Q: The patch I care about on this target is a problem of two chemistries at once. Its strands and loops crowd lysines, an arginine and a histidine around small greasy areas, so a binder has to answer positive charge and cover oily surface in the same small footprint. The target is Copper resistance protein C, from Alteromonadales, and the binder is a 68-residue helical minibinder. Here are the sequences.

Target: MKTLIKFLTVISIAFSSAAFAHVHLEKSVPADNAMLMKAPEKLALAFSKEVRVVKITLKNKNGEKIKFGFKPTKEASTEFTWKLPKLTPANYVVDVTFLGKDGHKMKKSFGFMVH
Starting binder: SNDEDYPMDVFDSLFNLLMQNATTPAQRALVLEYREKIKRAMKRGASSEEVIEIFEKFLDEFQAAAQQ

Predicted structure:
């Protein structure tokens, strides 16, 4: 009984360090699940903290990759914008790989539709 | 923008960041190995997509090596 209580106390202390800063994608243009009547002219991302974006893939649901001149970002920033080529009507998925200031890798995905 | 650097300049910056944050000898070795791999791929004329894929593989291995 007492040994189990001491063991649980040690575990509780270890769990109290779970508070750490998270980097989140706060906003995208197009917005996640957006239903667009016109093809978007740009892809824009806003993060809660500074990141470096190292990869973005834009695919339609058939798996075709759409090139848009992406290059990994040299400088950390909270906001990024790229011009898009003319997108045809389809469902699209955007996959983003980004690094925090400490080099921690994170991924986010979102989708939108062009009518 | 016209301020975009050549891909190698960007990858040099990223490898410097990861070296500064490496905590194990395995992680430091991976930085050196993949920095050379990307240099060679660019000299061979590899596409930016190929180079990014190599860097993404590096990131996965780097993260795994932190557990050593």

How does the starting design meet the site?

A: With two helices, mostly. On helix 1, V10 and F11 rest against the target's P72, L14 covers R52 and V54, L17 and L18 reach G103, and N21 hydrogen-bonds to the backbone of D102. On helix 3, I52 sits over the target's K55, F70 and P72, E56 forms salt bridges with K55 and K107, L59 covers L99 and K105, and D60 pairs with K105. Every structure and every verdict on binding here is computed, not measured at the bench.

Q: Should I prioritize N16D, on helix 1, when choosing which binders to make?

A: No particular reason; predicted binding is essentially unchanged, so the template stays as it was. N16 has no steady contact with the target, and neither does D16. The added negative charge probably sits too far from the target's lysines to matter.

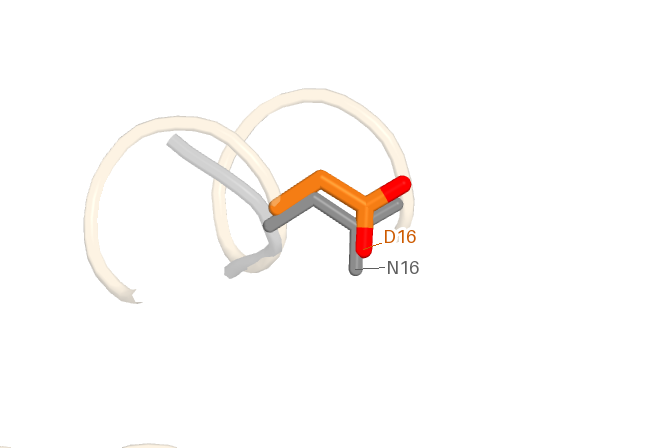
N16D is shown with the old side chain in gray and the new one in orange; no target residue is close enough to be drawn in blue. Throughout, dashed lines are the polar contacts of just the one model drawn; some don't hold up in repeat predictions, and the text doesn't count them.

Q: Does combining E4R, F11M, I52M and Q63R strengthen how the binder holds onto the target?

A: No, predicted binding gets much weaker, and the template is kept. F11 had touched the target's P72, I52 had covered K55, F70 and P72, and Q63 had only grazed K105. For the mutant, the model cannot settle on a trustworthy placement, so no new contacts can be read. Two added arginines facing a lysine-rich surface plausibly hurt, though the four mutations cannot be separated.

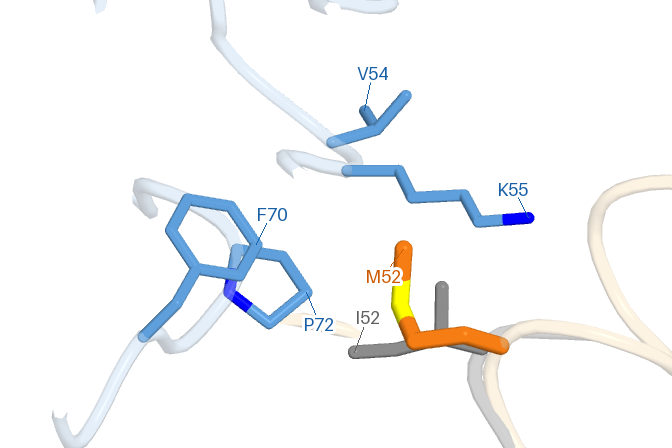
I52M is laid onto the earlier design's pose, near the target's V54, K55, F70 and P72.

Q: I need a binder at least as good as the template. Does the mutant with F11L, E49D, I52F and E53Y clear that bar?

A: Yes, and it is predicted to surpass it, so all four mutations are carried forward. D49 now forms salt bridges with the target's K55 and K65, where E49 had only skimmed K67. F52 covers V54, K55 and T97. L11 loses the touch on P72, and Y53 has no steady contact. The pose also shifts: the binder's Y6, in the loop before helix 1, now hydrogen-bonds through its side chain to the backbone of V54 and rests on P72. The acid and the aromatic ring both suit this charged, partly greasy surface, but the credit belongs to the group.

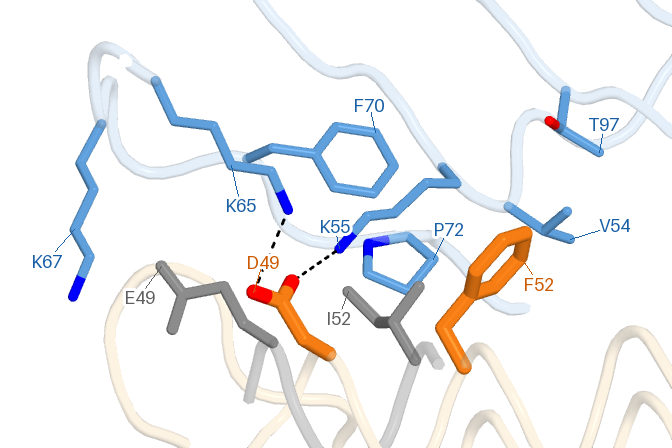
I52F and E49D are shown with the target's V54, K55, K65, K67, F70, P72 and T97.

Q: With respect to the target, is the mutant carrying Y6W, D9E, L18T and E56Q predicted to be an improvement on the template?

A: No, it is a large step backward in the predictions, and the template stands. Before the change, Y6 held the backbone of the target's V54 and leaned on P72, D9 paired with K74, L18 touched G103, and E56 bridged K105 and K107. Afterward the predicted pose is too uncertain to interpret. E56Q gives up a negative charge opposite two lysines, which may contribute, but nothing here isolates it.

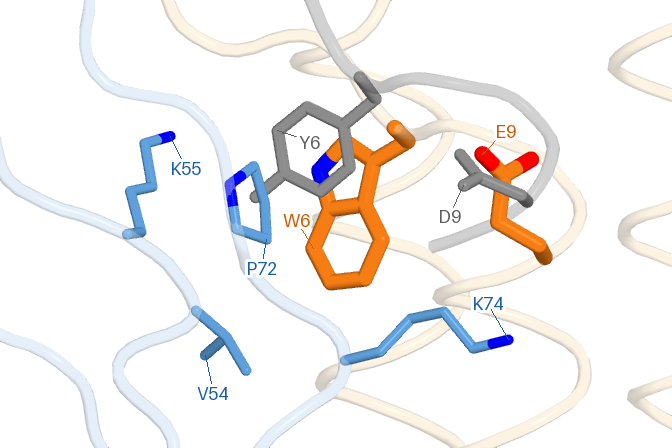
Y6W and D9E are shown with the target's V54, K55, P72 and K74.

Q: Explain whether Y6E, on its own, gains or loses affinity for the target compared with the template.

A: It loses affinity, by a wide margin in the predictions, so Y6 stays. The tyrosine's side chain hydrogen-bonds to the backbone of the target's V54 while its ring rests on P72. With E6, no reliable pose emerges. Glutamate has no aromatic ring to lay against the proline, and its charge evidently does not compensate, even with lysines nearby.

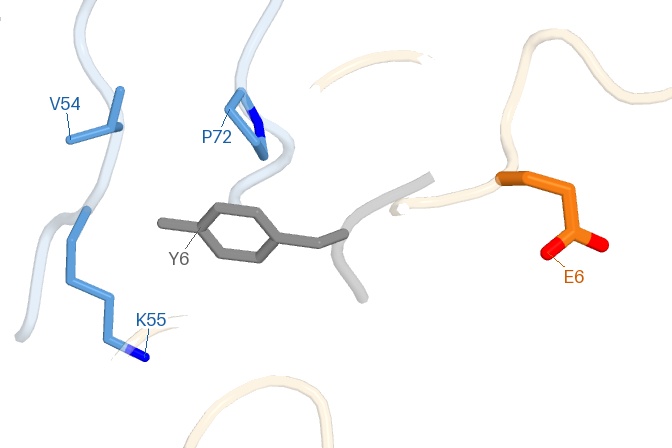
Y6E is laid onto the earlier design's pose, beside the target's V54, K55 and P72.

Q: Is E56M, a single mutation on helix 3, worth pursuing for binding?

A: No, it is predicted to bind far worse, and E56 is retained. In the template, E56 lies against the target's K105 and forms salt bridges with both K105 and K107. Methionine is similar in length but carries no charge, so it leaves those two lysines unanswered, the likeliest reason the model loses confidence in the pose.

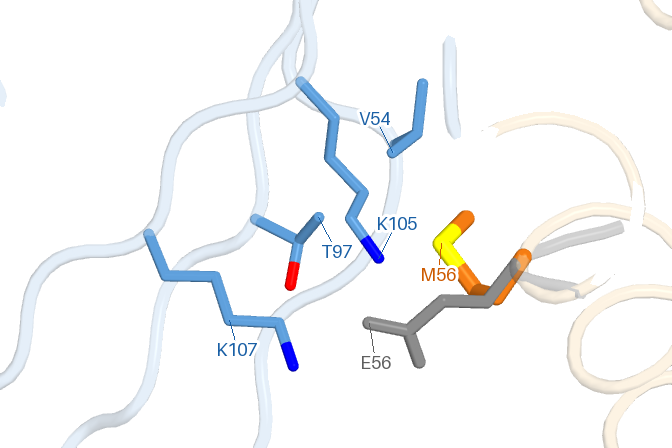
E56M is shown with the target's V54, T97, K105 and K107.

Q: Should I prioritize L14S together with E56D?

A: No, deprioritize the pair; predicted binding falls, though less drastically than with E56M. The template does not change. D56 keeps the contact with the target's K105 and the salt bridges to K105 and K107. L14 had covered V54, whereas S14 comes only marginally near R52 and L99, while the neighboring S13 picks up a hydrogen bond to R52. The lost greasy contact is the more visible cost, but the shorter acid cannot be cleared of blame.

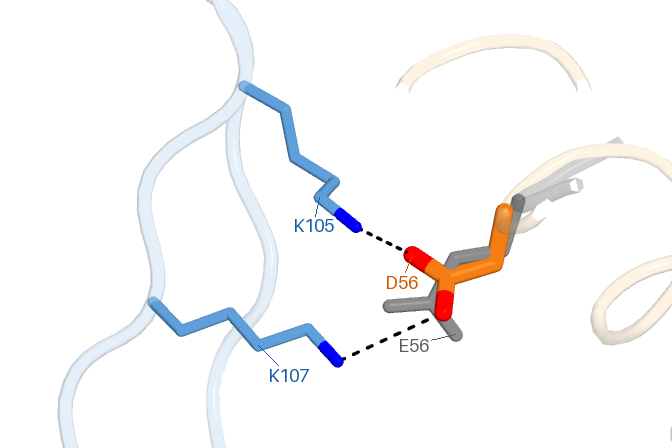
E56D is shown with the target's K105 and K107.

Q: Does the mutant with Y6E, V10I, D12G and Y53D strengthen how the binder holds onto the target?

A: No, predicted binding gets much weaker, so none of the four is kept. E6 has no steady contact in place of the tyrosine's hold on V54 and P72. I10 still covers the target's P72 and K74 but leaves T73, G12 touches nothing, and D53 gains a salt bridge with K55. The pose moves, costing D49 its salt bridge with K55 and F52 its contact with T97. Losing Y6 is the likeliest cause, since Y6E alone was just as clearly unfavorable.

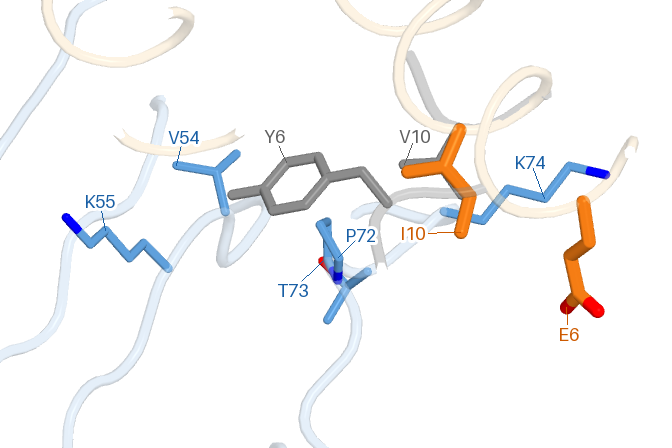
V10I and Y6E are shown with the target's V54, K55, P72, T73 and K74.

Q: I need a binder that at least equals the template. Does the mutant with D3S, D5K, D60W and Q63N clear that bar?

A: No, it falls far short in the predictions, and the template holds. D3 had touched the target's G69, D5 had come only loosely near P72, D60 had paired with K105, and Q63 had hydrogen-bonded to H104. None of these contacts can be traced in the mutant, whose placement is unreliable. The set removes three acids and adds a lysine opposite a positive surface, a plausible reason for the drop, though the shares are unknown.

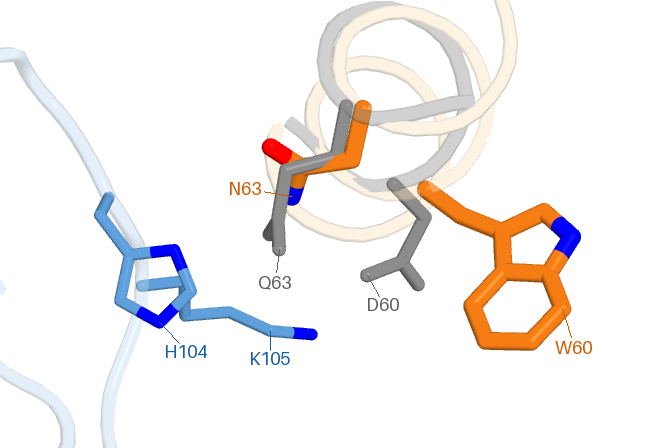
Q63N and D60W are laid onto the earlier design's pose, near the target's H104 and K105.

Q: With respect to the target, is E56W predicted to be an improvement on the template?

A: No, it is a large step backward, and the template keeps E56. The salt bridges to the target's K105 and K107 need a negative charge, which tryptophan lacks. Its bulk may add to the trouble, but with no dependable pose that remains a guess.

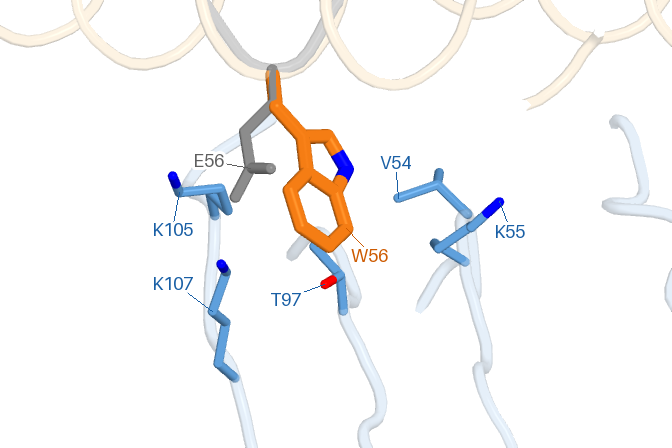
E56W is laid onto the earlier design's pose, near the target's V54, K55, T97, K105 and K107.

Q: Explain whether D5E, in the loop ahead of helix 1, gains or loses affinity compared with the template.

A: It gains affinity in the predictions, and D5E joins the template. D5 had only come near the target's P72. E5 forms a salt bridge with K55 and rests against F70. Both residues are acids, so the extra length of glutamate is the probable reason. As a lone mutation, it earns the credit outright.

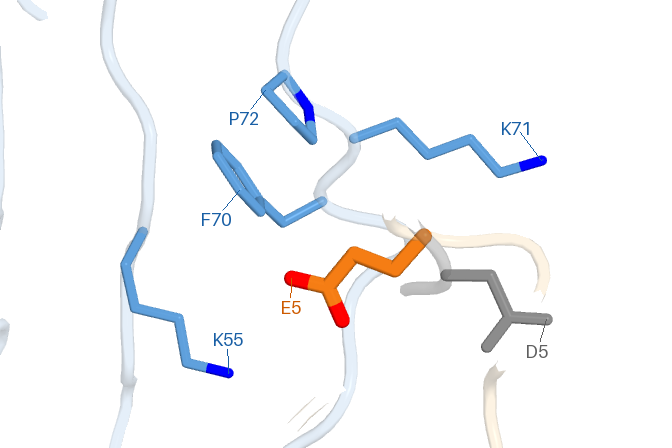
D5E is shown with the target's K55, F70, K71 and P72.

Q: Is the mutant with E5L, L18E, F52M and L59M worth pursuing for binding?

A: No, it is predicted to bind far worse, and the template is unchanged. L5 loses both the salt bridge with the target's K55 and the contact with F70. M52 keeps only K55, where F52 also covered V54 and T97, and M59 keeps K105 but not L99. E18 still touches G103. E56 does gain a salt bridge with K55, but D49 loses its own. Thinner coverage of the greasy surface is a reasonable explanation, shared among several mutations.

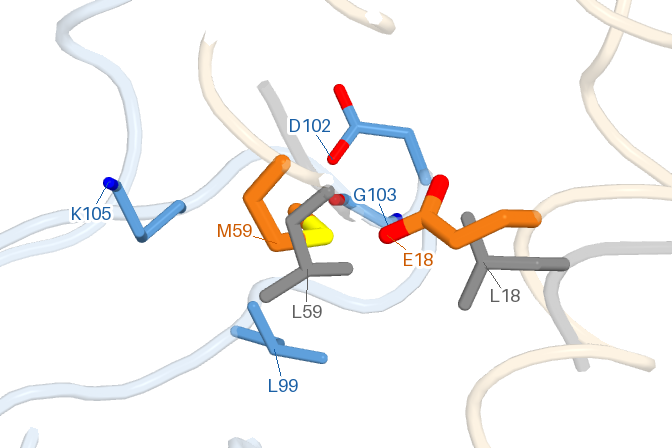
L59M and L18E are shown with the target's L99, D102, G103 and K105.

Q: Should I prioritize the combination Y6K, F52Y, E56D and L59D?

A: No, deprioritize it; predicted binding falls sharply and the template remains. The mutations touch four working contacts: Y6 on V54 and P72, F52 on V54, K55 and T97, E56 with K105 and K107, and L59 on L99 and K105, all target residues. The mutant has no pose worth reading. A lysine at position 6 faces a surface already rich in lysine, which probably hurts, but the others may hurt too.

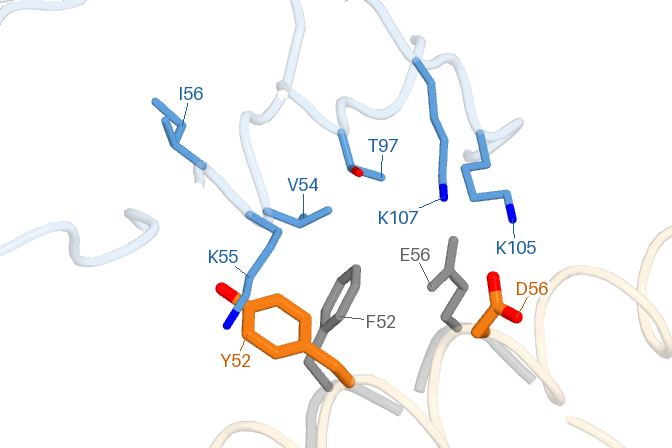
F52Y and E56D are laid onto the earlier design's pose, near the target's V54, K55, I56, T97, K105 and K107.

Q: Now that the template carries E5, does Y6E strengthen how the binder holds onto the target?

A: No, predicted binding again gets much weaker, and Y6 stays. The tyrosine still hydrogen-bonds to the backbone of the target's V54 and rests on P72, and the mutant again yields no convincing pose. The neighboring E5 apparently cannot stand in for the lost aromatic ring.

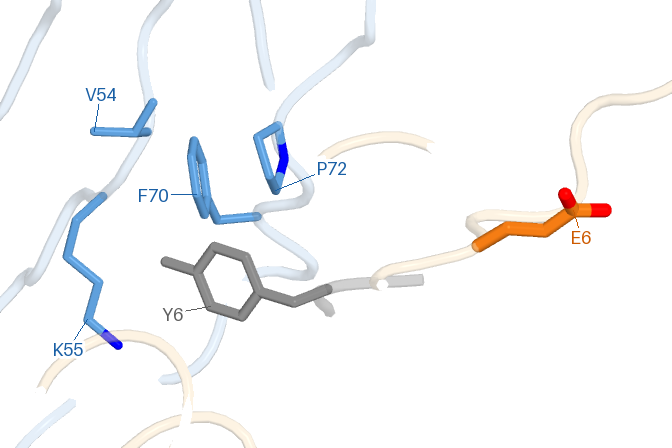
Y6E is laid onto the earlier design's pose, near the target's V54, K55, F70 and P72.

Q: I need a binder at least as good as the template. Does the mutant with D3M, Y6E, D9S and N21G clear that bar?

A: No, it is predicted to fall far short, so the template carries on. D3 had no steady contact here, but D9 paired with the target's K74 and N21 touched D102. The mutant's pose is too uncertain to show what replaces them. Y6E is enough to account for the loss, judging by its results alone, so the other three remain unjudged.

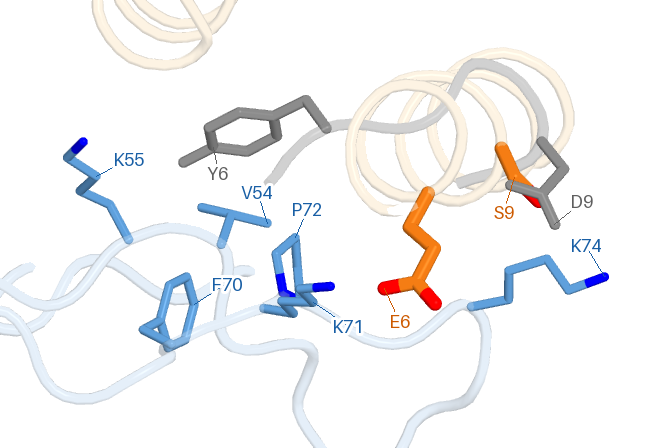
Y6E and D9S are laid onto the earlier design's pose, near the target's V54, K55, F70, K71, P72 and K74.

Q: With respect to the target, is the mutant with D9A and V10I predicted to be an improvement on the template?

A: Yes, an improvement, and both mutations are carried forward. A9 gives up the salt bridge with the target's K74, while I10 still covers P72 and K74. L14 loses V54, but N2, near the start of the chain, now touches K67 and F68 and forms a backbone-to-backbone hydrogen bond with F68. Those new loop contacts may offset the losses, yet the contacts do not say which mutation brings them.

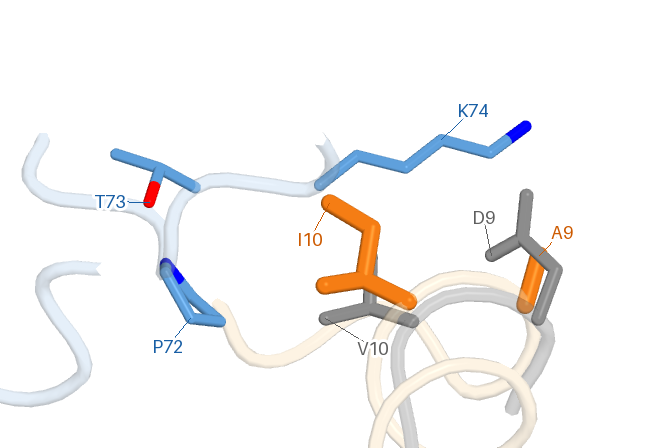
V10I and D9A are shown with the target's P72, T73 and K74.

Q: Which design comes out best overall, and what does it look like?

A: It is this last one, which combines D5E, D9A, V10I, F11L, E49D, I52F and E53Y. It is predicted to bind far better than the starting design, with a confident interface.

Final binder: SNDEEYPMAILDSLFNLLMQNATTPAQRALVLEYREKIKRAMKRGASSDEVFYIFEKFLDEFQAAAQQ

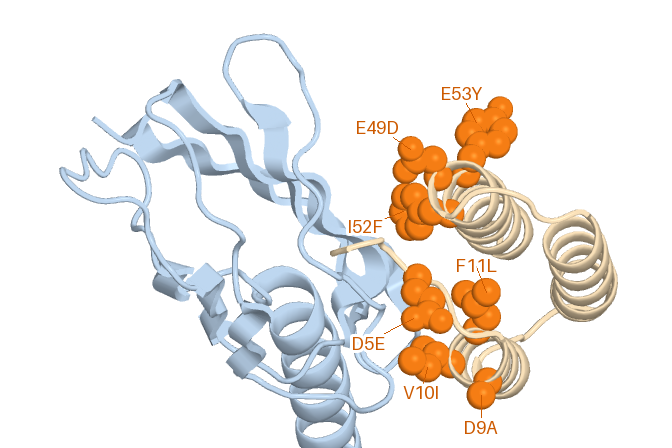
The whole final complex has the target in pale blue and the binder in pale orange, with side chains that differ from the start as orange spheres.

Q: So what does this target want from a binder?

A: The predictions favor acids placed opposite its lysines, with aromatic and greasy side chains between them. Position 6 wants tyrosine: glutamate fails there alone on two templates, and tryptophan and lysine appear only in losing groups. Position 56 wants glutamate for K105 and K107; uncharged methionine and tryptophan each fail alone, while aspartate keeps the salt bridges but is never tested by itself.

Position 5 favors glutamate over aspartate. In the final model it pairs with the target's K71, while E4 takes K55. D49 and D60 also answer lysines, though no single mutation tests either. F52 and L59 cover the greasy strand surface around V54, T97 and L99, and their replacements lose only in company, so that preference is softer. Isoleucine at position 10 is compatible with the best design, and the acid at position 9 appears dispensable in that setting.

Avoid trading the contacting acids for neutral side chains, and be wary of adding positive charge facing this surface. Positions without contact, such as 16, offer little to gain.